Side-chain substitutions in a minibinder against a BLUF domain-containing protein

The starting design was an 88-residue helical minibinder that laid its first and third helices against a BLUF domain-containing protein from Paracoccaceae.

Target sequence: MPNRSGAISLVEFSYVSEATSELPPSALLRLEAQARRFNLEHGLTGELRFDGRSFTQVLEGCWSAIMPLSARILTDRRHGSISISAFRPILARRFTTWSSVGFGVGEAAALRSAGAAGNLRFLPLVPCLPLEADAEDARDTVRATT

Starting binder: SEEKELLKEIKEMIKIAKERLKDVIKDKEAKKLLKKASDEIIKVFKAYVKLKEKKDEKKAAKKYEKLPKAIFSFLQLVIKISNKNNKQ

Structure prediction before any mutation:
């Protein structure tokens, strides 16, 4: 039986943006560490990718965590040219944890050299519409994360 | 309750956006649009809560479906304001 009048408690928030050209490597590491701490503490899953110029992130979690975080991300001066790829209810998580790619020494350059061949697990995102829902996928994903 | 917690976080989202855009918003039209978008989120959420209290689950679910769209509209406006003033 649905918990909230059939409403979906999980939300996907995804975006692409461009880093500030003057963001030094130590600031990138601090940004990653701050994101990791916050996201893991709040049960957020997904992936933050940095290729030396652009950030790409998929975040999955409860409304209560995603909403204030979205405002903080979208107004963060460490990036600009932000485009939301998705903001929608989802039935199931697609990630088991939160992780980052491209923040270690030399990793961003390696990602740029690899192009589309990188170890990217996100699927192309449909912009801005709520998912109609596949309840079966939600159960399978939850079992996979235990 | 879960509804009270969700309302608190909706209000926190709106507060954060308004505070961070305070010095970036240059005209009254943008400010009015942001207020209108944030008011719409609150309006949709409160309507949802009232329908839940009446145990009208079908109408409550329908109203709840409008919530992501209202939030998305608000967030798109935040980006538009932020991008316009961050890039020359």
């Amino acid at each position: 039986m649905p918990n909230r009048s059939g409403a979906i408690s999980l939300v996907e928030f995804s975006y692409v943006s461009e880093a500030t050209s003057e963001l030094p490597p130590s600031a990138l590491l601090r940004l990653e560490a701050q994101a990791r701490r916050f996201n893991l503490e709040h049960g957020l899953t997904g992936e933050l990718r940095f290729d030396g110029r652009s950030f790409t992130q998929v975040l999955e979690g409860c409304w209560s965590a995603i909403m204030p975080l979205s405002a903080r991300i979208l107004t963060d001066r460490r990036h600009g040219s932000i485009s939301i790829s998705a903001f929608r209810p989802i039935l199931a998580r697609r990630f088991t944890t939160w992780s980052s790619v491209g923040f270690g020494v030399g990793e961003a350059a390696a990602l740029r050299s690899a192009g589309a061949a990188g170890n990217l697990r996100f699927l192309p995102l449909v912009p801005c519409l709520p998912l109609e829902a596949d309840a079966e996928d939600a159960r399978d994903t939850v079992r996979a994360t235990t | 309750s879960e509804e009270k917690e969700l309302l608190k976080e909706i209000k926190e989202m709106i507060k954060i956006a308004k505070e961070r855009l305070k010095d970036v918003i240059k005209d009254k039209e943008a400010k009015k649009l942001l207020k209108k978008a944030s008011d719409e989120i609150i309006k949709v959420f409160k309507a949802y809560v009232k329908l839940k209290e009446k145990k009208d689950e079908k109408k409550a679910a329908k109203k709840y479906e409008k919530l992501p769209k209202a939030i998305f509209s608000f967030l798109q406006l935040v980006i538009k304001i932020s991008n316009k003033n961050n890039k020359q």

Binder helix 1 ran along the target helix that carries Trp63, Met67, Pro68, Arg72 and Thr75. Binder helix 3 covered the adjoining, largely hydrophobic surface, including target Leu74, Ile82, Ile84, Phe87 and Pro89. All structures and outcomes here were computed predictions, untested by experiment. Every substitution was in the binder, and each trial was built on and compared with the current lead, initially the starting design.

Trial 1 was Met13→Lys/Phe72→Arg. Met13 had packed against target Met67, and Phe72 against target Ile84 and Phe87. The pair rendered the binder far less potent in the prediction. No reliable binding pose emerged. Both substitutions put a charge where a hydrophobic side chain had met hydrophobic partners, and burying either charge would probably be costly.

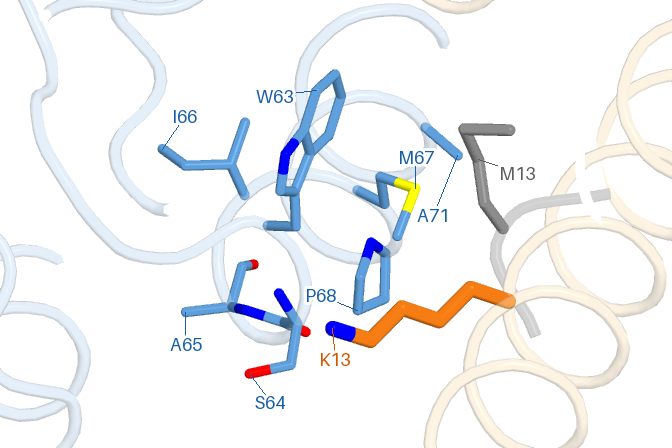
Met13→Lys near target Met67, with the variant laid onto the earlier pose, the old side chain gray, the new one orange and target residues blue. In every panel, a dashed line is a polar contact in that particular model; some don't hold up in repeat predictions, and the text doesn't count them.

Trial 2 was Glu9→Pro/Arg20→Val/Glu57→Gln/Tyr64→His. Glu9 had rested on target Ser64 and Pro68, Arg20 had hydrogen-bonded to target Thr75 and the Arg72 backbone, and Glu57 had grazed target Ser5. Tyr64 had hydrogen-bonded to target Trp63 and the Ile8 backbone. The variant was predicted to grip about as tightly as the current lead, and was not kept. Pro9 packed on target Trp63, Ser64 and Met67, and Val20 still met Thr75, while Gln57 and His64 made no lasting contact. The lost hydrogen bonds were apparently dispensable or offset, perhaps by removing Arg20's positive charge from beside target Arg72.

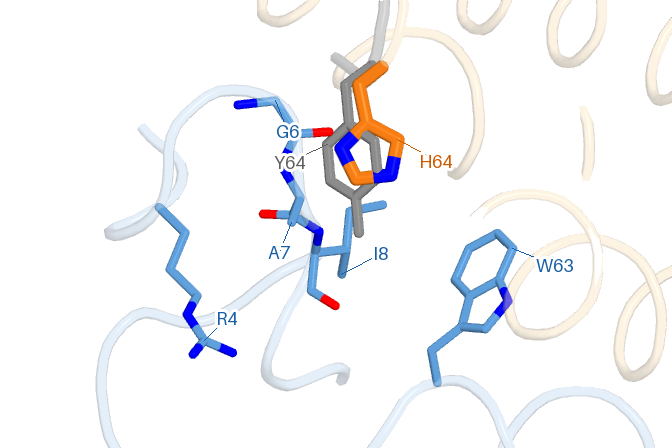
Tyr64→His with target Ala7, Ile8 and Trp63.

Trial 3 was Arg20→Ser/Leu75→Ala/Ile79→Leu/Lys87→Ala. Arg20 had engaged target Arg72 and Thr75, while Lys87 had no regular partner. Leu75 had packed on target Ser70, Leu74 and Phe87, and Ile79 on target Leu74, Ile82 and Ile84. The set made the binder's predicted binding far worse. The complex could not be modelled with confidence. Trimming Leu75 to alanine plausibly left a hole in the hydrophobic interface, although the other substitutions could have contributed.

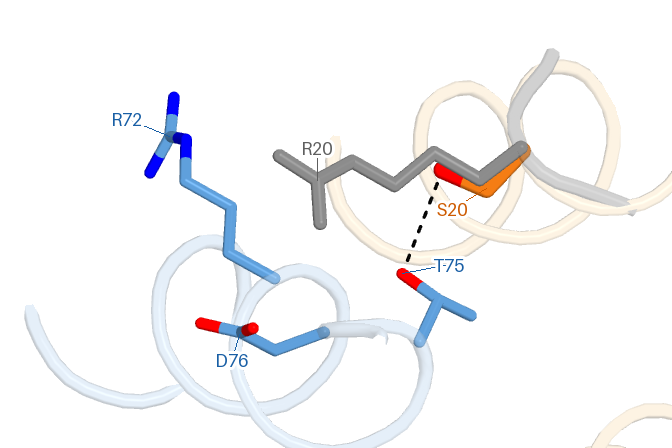
Arg20→Ser with target Arg72, Thr75 and Asp76.

Trial 4 was Ile16→Leu/Phe72→Trp. Ile16 had lain across target Pro68, Ala71 and Arg72, and Phe72 against target Ile84 and Phe87. The computed verdict on binding was strongly unfavorable. Leu16 reached only target Arg72, while Trp72 kept the old partners, and binder Leu75 shifted from target Ser70 toward Ile84. Both new residues were hydrophobic, so shape was the likely problem: leucine branches farther from the backbone than isoleucine, and tryptophan needs more room than phenylalanine.

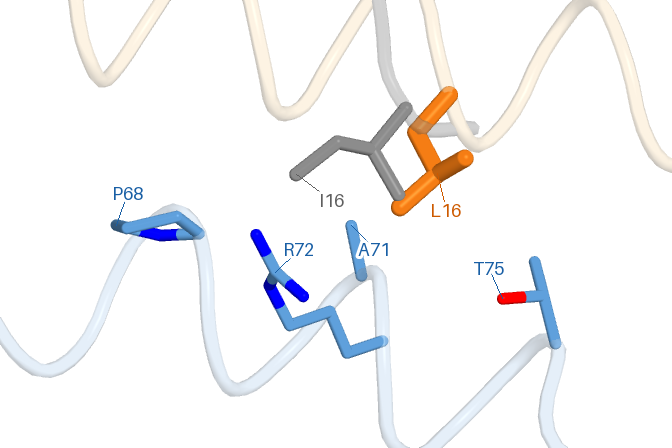
Ile16→Leu with target Pro68, Ala71 and Arg72.

Trial 5 was Glu2→Asp/Glu12→Asp/Ile16→Leu/Ala17→Gly. Glu2 had no stable contact, Glu12 had formed a salt bridge with target Arg72, Ile16 had covered target Pro68, Ala71 and Arg72, and Ala17 had brushed target Ala71. With these in the sequence, predicted affinity was far lower. No dependable pose was found. Leu16 again fell under suspicion, but aspartate has less reach than glutamate, and both aspartate and glycine tend to weaken helices.

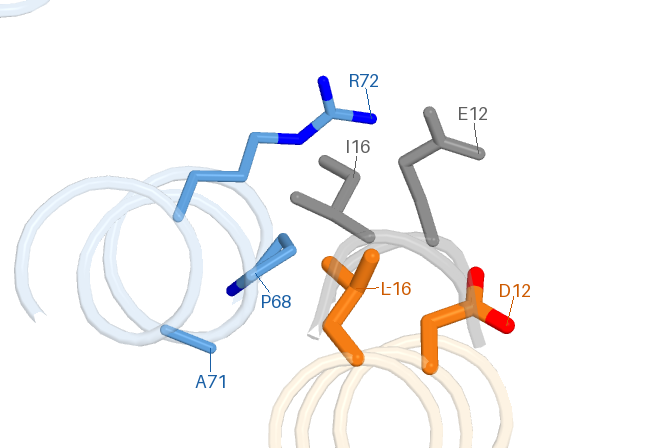
Ile16→Leu and Glu12→Asp with target Pro68, Ala71 and Arg72.

Trial 6 was Glu2→Trp/Arg20→His/Tyr48→Ser/Lys87→Asn. Arg20 had hydrogen-bonded to the target at Arg72 and Thr75, Tyr48 had skimmed target Ser5, and the other two had no settled partners. Compared with the current lead, the variant showed a loss of predicted affinity. The binder shifted, with Trp2 reaching target Ala7 and His20 packing on Thr75 without hydrogen bonds. Binder Leu21 came off target Thr75, and binder Leu75 off target Ser70. Since Val20 had been tolerated without those bonds, the altered seating seemed the likelier cause.

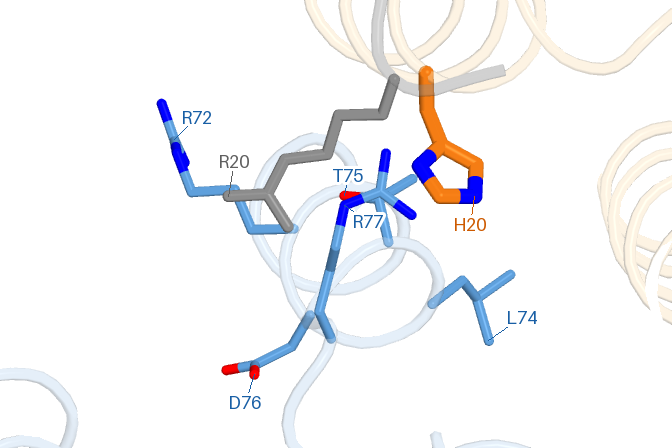
Arg20→His with target Arg72, Thr75 and Asp76.

Trial 7 was Glu2→Ile/Ser82→Met. Glu2 had stayed clear of the target, and Ser82 had only just reached target Leu74. The pair rendered the binder more potent in the model, and this became the current lead. Ile2 still made no persistent contact, whereas Met82 packed on target Thr75. The longer, nonpolar side chain probably covered surface that serine could not reach, though it was not tested alone.

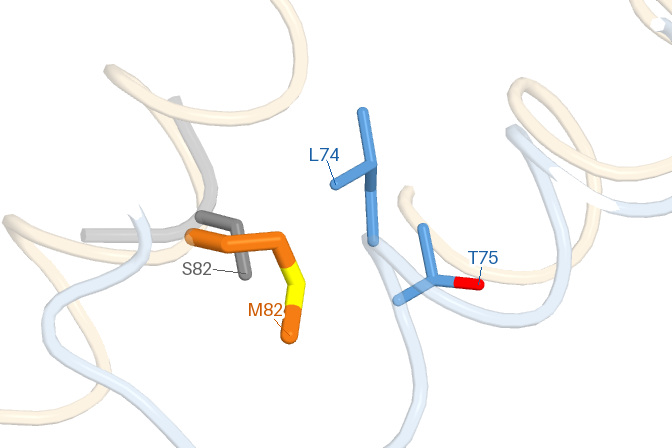
Ser82→Met with target Leu74 and Thr75.

Trial 8 was Leu6→Trp/Tyr64→Leu. Leu6 had packed on target Trp63 and Met67, and Tyr64 had hydrogen-bonded to target Trp63 and the Ile8 backbone. The variant was expected to grip more loosely than the current lead. Trp6 met target Ile8 and Trp63, and Leu64 met target Pro2 and Ile8. Losing the tyrosine's hydrogen bonds had been tolerated in trial 2, so the bulk of Trp6, or the way the two fitted together, may have mattered more.

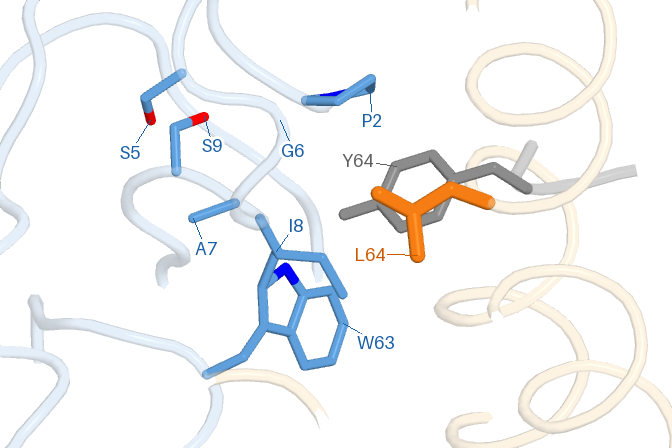
Tyr64→Leu with target Pro2, Ile8 and Trp63.

Trial 9 was Tyr48→Ala/Val78→Met. In the current lead, Tyr48 had hydrogen-bonded to the backbone of target Ser5, and Val78 had sat at the fringe of target Leu74 and Thr75. The pair made no real difference to predicted binding and was dropped. Ala48 lost contact, while Met78 packed on target Ala71 and Leu74. Either the gain and loss cancelled, or neither counted for much.

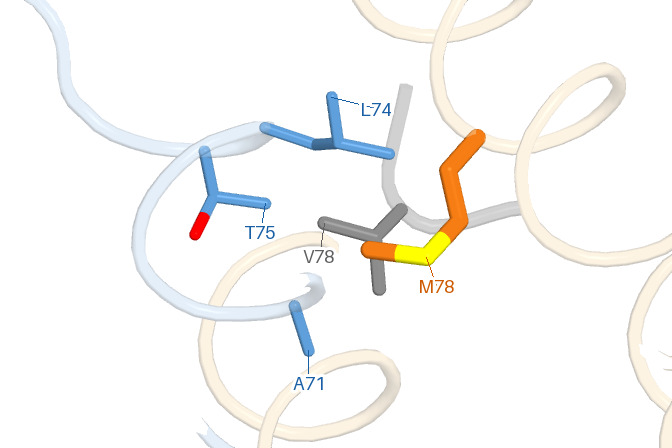
Val78→Met with target Ala71, Leu74 and Thr75.

Trial 10 was Gln76→Thr/Asn83→Met. Gln76 had lightly touched target Ile84, and Asn83 had hydrogen-bonded to the backbone of target Ser81 and Ile82. The predicted effect on binding was heavily unfavorable. The variant had no well-defined pose. Methionine cannot replace an amide's hydrogen bonds, so this end of helix 3 may have lost its anchor, though threonine is also a poorer helix former than glutamine.

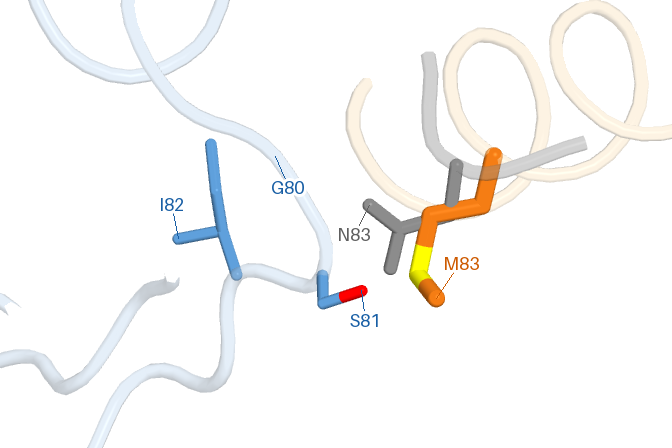
Asn83→Met near target Gly80, Ser81 and Ile82, with the variant laid onto the earlier pose.

Trial 11 was Glu9→Ile/Ile79→Val. Glu9 had rested on target Ser64 and Pro68, and Ile79 on target Leu74, Ile82 and Ile84. With both in place, computed affinity was higher, and the variant became the current lead. Ile9 added target Met67 to its partners, and the smaller Val79 kept all of its own. Binder Leu6 lost its packing, and Arg20 its bond to the target Arg72 backbone. Replacing a charge beside target Met67 with a hydrophobic branch likely helped, although Pro9 had reached that residue without a net gain, and Val79 may simply have fitted better.

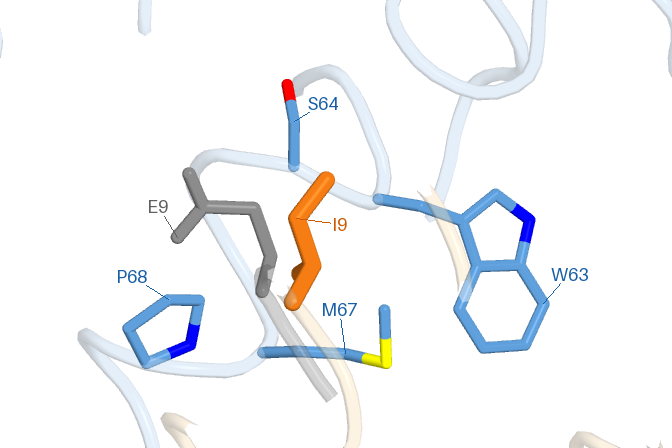
Glu9→Ile with target Ser64, Met67 and Pro68.

Trial 12 was Leu6→Gln/Tyr48→Ile. Neither old residue had a consistent target contact by then. Relative to the current lead, the variant showed essentially no change in predicted affinity and was set aside. Gln6 packed on target Trp63 and hydrogen-bonded to the Gly6 backbone, while Ile48 stayed away. Binder Ile9 and Ile10 gained contact with target Trp63 as binder Ile71 lost it, suggesting that packing was mostly redistributed.

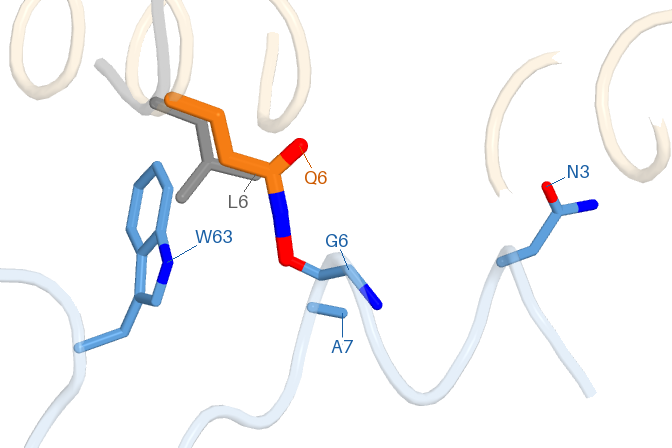
Leu6→Gln with target Gly6, Ala7 and Trp63.

Trial 13 was Tyr64→Gln/Asn86→Gln. Tyr64 had only grazed target Trp63 in this lead, and Asn86 had skirted the target loop from His79 to Ser81. The pair left the binder neither more nor less potent in the prediction, so the lead stood. Gln64 brushed target Ser5, while Gln86 packed on target Gly80 and hydrogen-bonded to the Ser81 backbone. An exposed hydrogen bond competes with water, which may explain the lack of benefit.

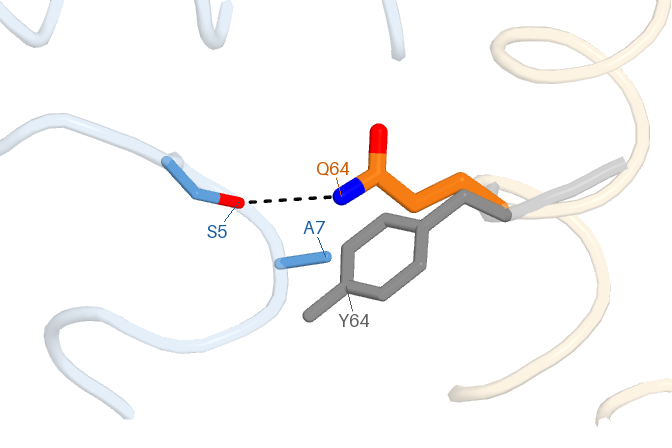
Tyr64→Gln near target Ser5 and Ala7, with the old binder laid onto the new pose.

Trial 14 was Phe72→Gln/Asn83→Leu. Phe72 had packed on target Ile84 and Phe87, and Asn83 had bonded to the backbone of target Ser81 and Ile82. The variant was predicted to grip far more loosely than the current lead. Gln72 retained only target Phe87, and Leu83 hardly reached target Ser81. Each substitution probably mismatched its site, one putting an amide against hydrophobic side chains and the other a hydrocarbon against polar backbone.

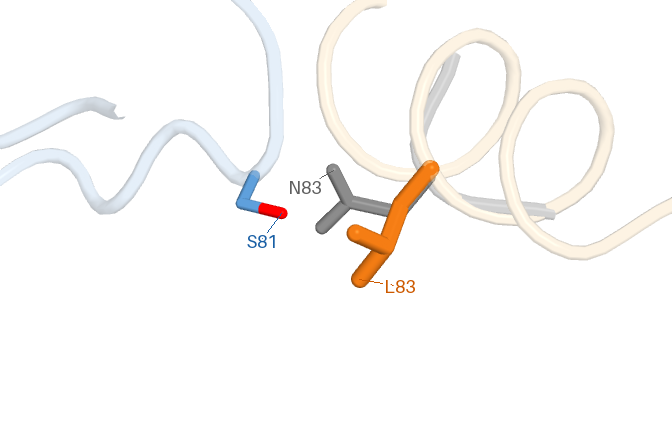
Asn83→Leu near target Ser81, with the old binder laid onto the new pose.

Trial 15 was Tyr48→Trp/Pro68→Lys. Tyr48 had been out of regular contact, and binder Pro68 had packed on target Trp63 and Pro89. The pair left predicted binding about the same and was not carried forward. Trp48 found no partner, and Lys68 kept only target Pro89. A more helix-friendly residue than proline may have compensated for the lost packing.

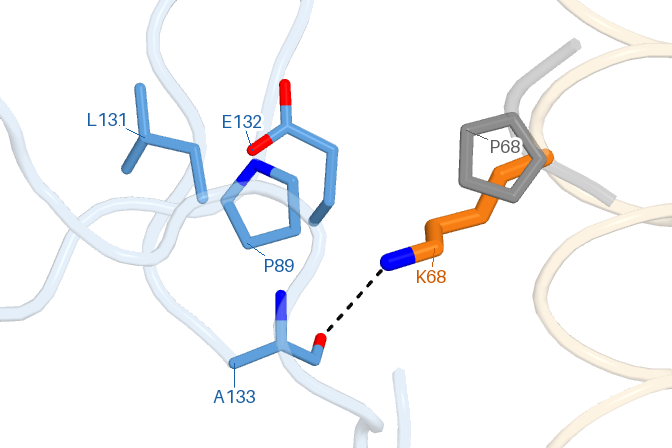
Pro68→Lys near target Pro89 and Glu132, with the old binder laid onto the new pose.

Trial 16 was Leu6→Met/Ala61→Asp/Tyr64→Trp/Pro68→Met. Leu6 and Ala61 had no steady partners, Tyr64 had grazed target Trp63, and binder Pro68 had packed on target Trp63 and Pro89. The computed verdict was favorable, making this the current lead. Met6 and Trp64 both packed on target Trp63, as now did binder Ile9 and Ile10, while Asp61 stayed clear. Met68 spread across target Val11, Trp63, Phe87, Arg88 and Pro89. Fuller hydrophobic enclosure of target Trp63 was the likely reason, but no single substitution could be credited.

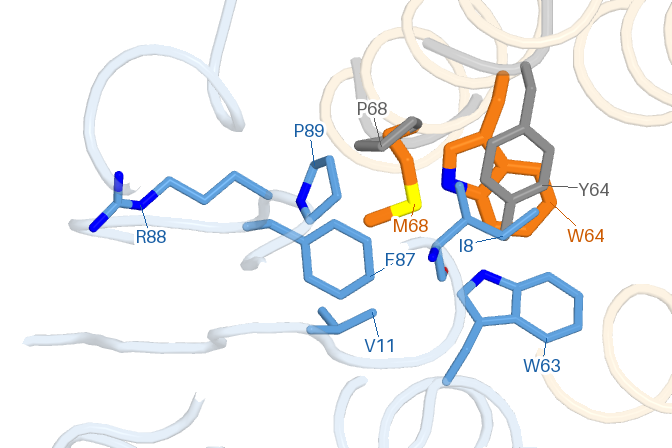
Pro68→Met and Tyr64→Trp near target Val11, Trp63, Phe87 and Pro89, with the old binder laid onto the new pose.

That design was the best overall, with a confidently modelled interface and far better predicted binding than the start. It carried Glu2→Ile/Leu6→Met/Glu9→Ile/Ala61→Asp/Tyr64→Trp/Pro68→Met/Ile79→Val/Ser82→Met.

Final binder: SIEKEMLKIIKEMIKIAKERLKDVIKDKEAKKLLKKASDEIIKVFKAYVKLKEKKDEKKADKKWEKLMKAIFSFLQLVVKIMNKNNKQ

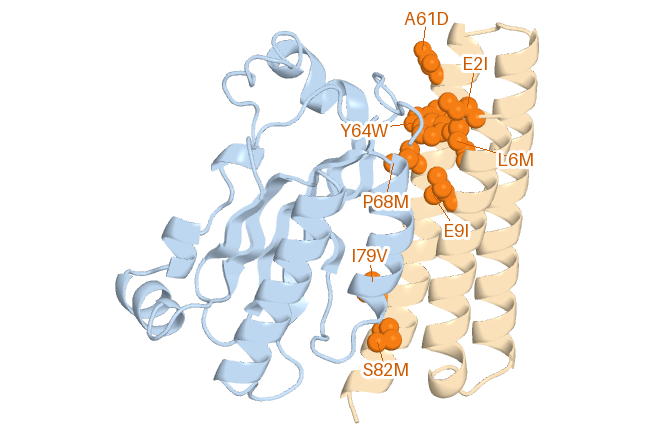
The final complex, with the target pale blue, the binder pale orange and side chains that differ from the start as orange spheres.

The predictions favored a well-fitted hydrophobic face on binder helices 1 and 3, with the caveat that substitutions were always tested in groups. Around target Trp63 and Met67, they favored nonpolar side chains: binder Met6, Ile9, Ile10, Met13, Trp64, Ile71 and a long, flexible Met68 reaching the target strands. Farther along, they favored binder Ile16 over target Pro68 and Ala71, Phe72 against target Ile84 and Phe87, Leu75 and Val79 against target Leu74, and Met82 on target Thr75. The polar contact most worth keeping appeared to be binder Asn83 on the backbone of target Ser81 and Ile82. Binder position 48 was permissive, and extra peripheral hydrogen bonds brought no evident gain.

The substitutions to avoid, going by the variants with the largest predicted losses, were a charge at binder position 13, leucine at 16, alanine at 75, a hydrophobic residue at 83, and a charged, polar or bulkier replacement for Phe72.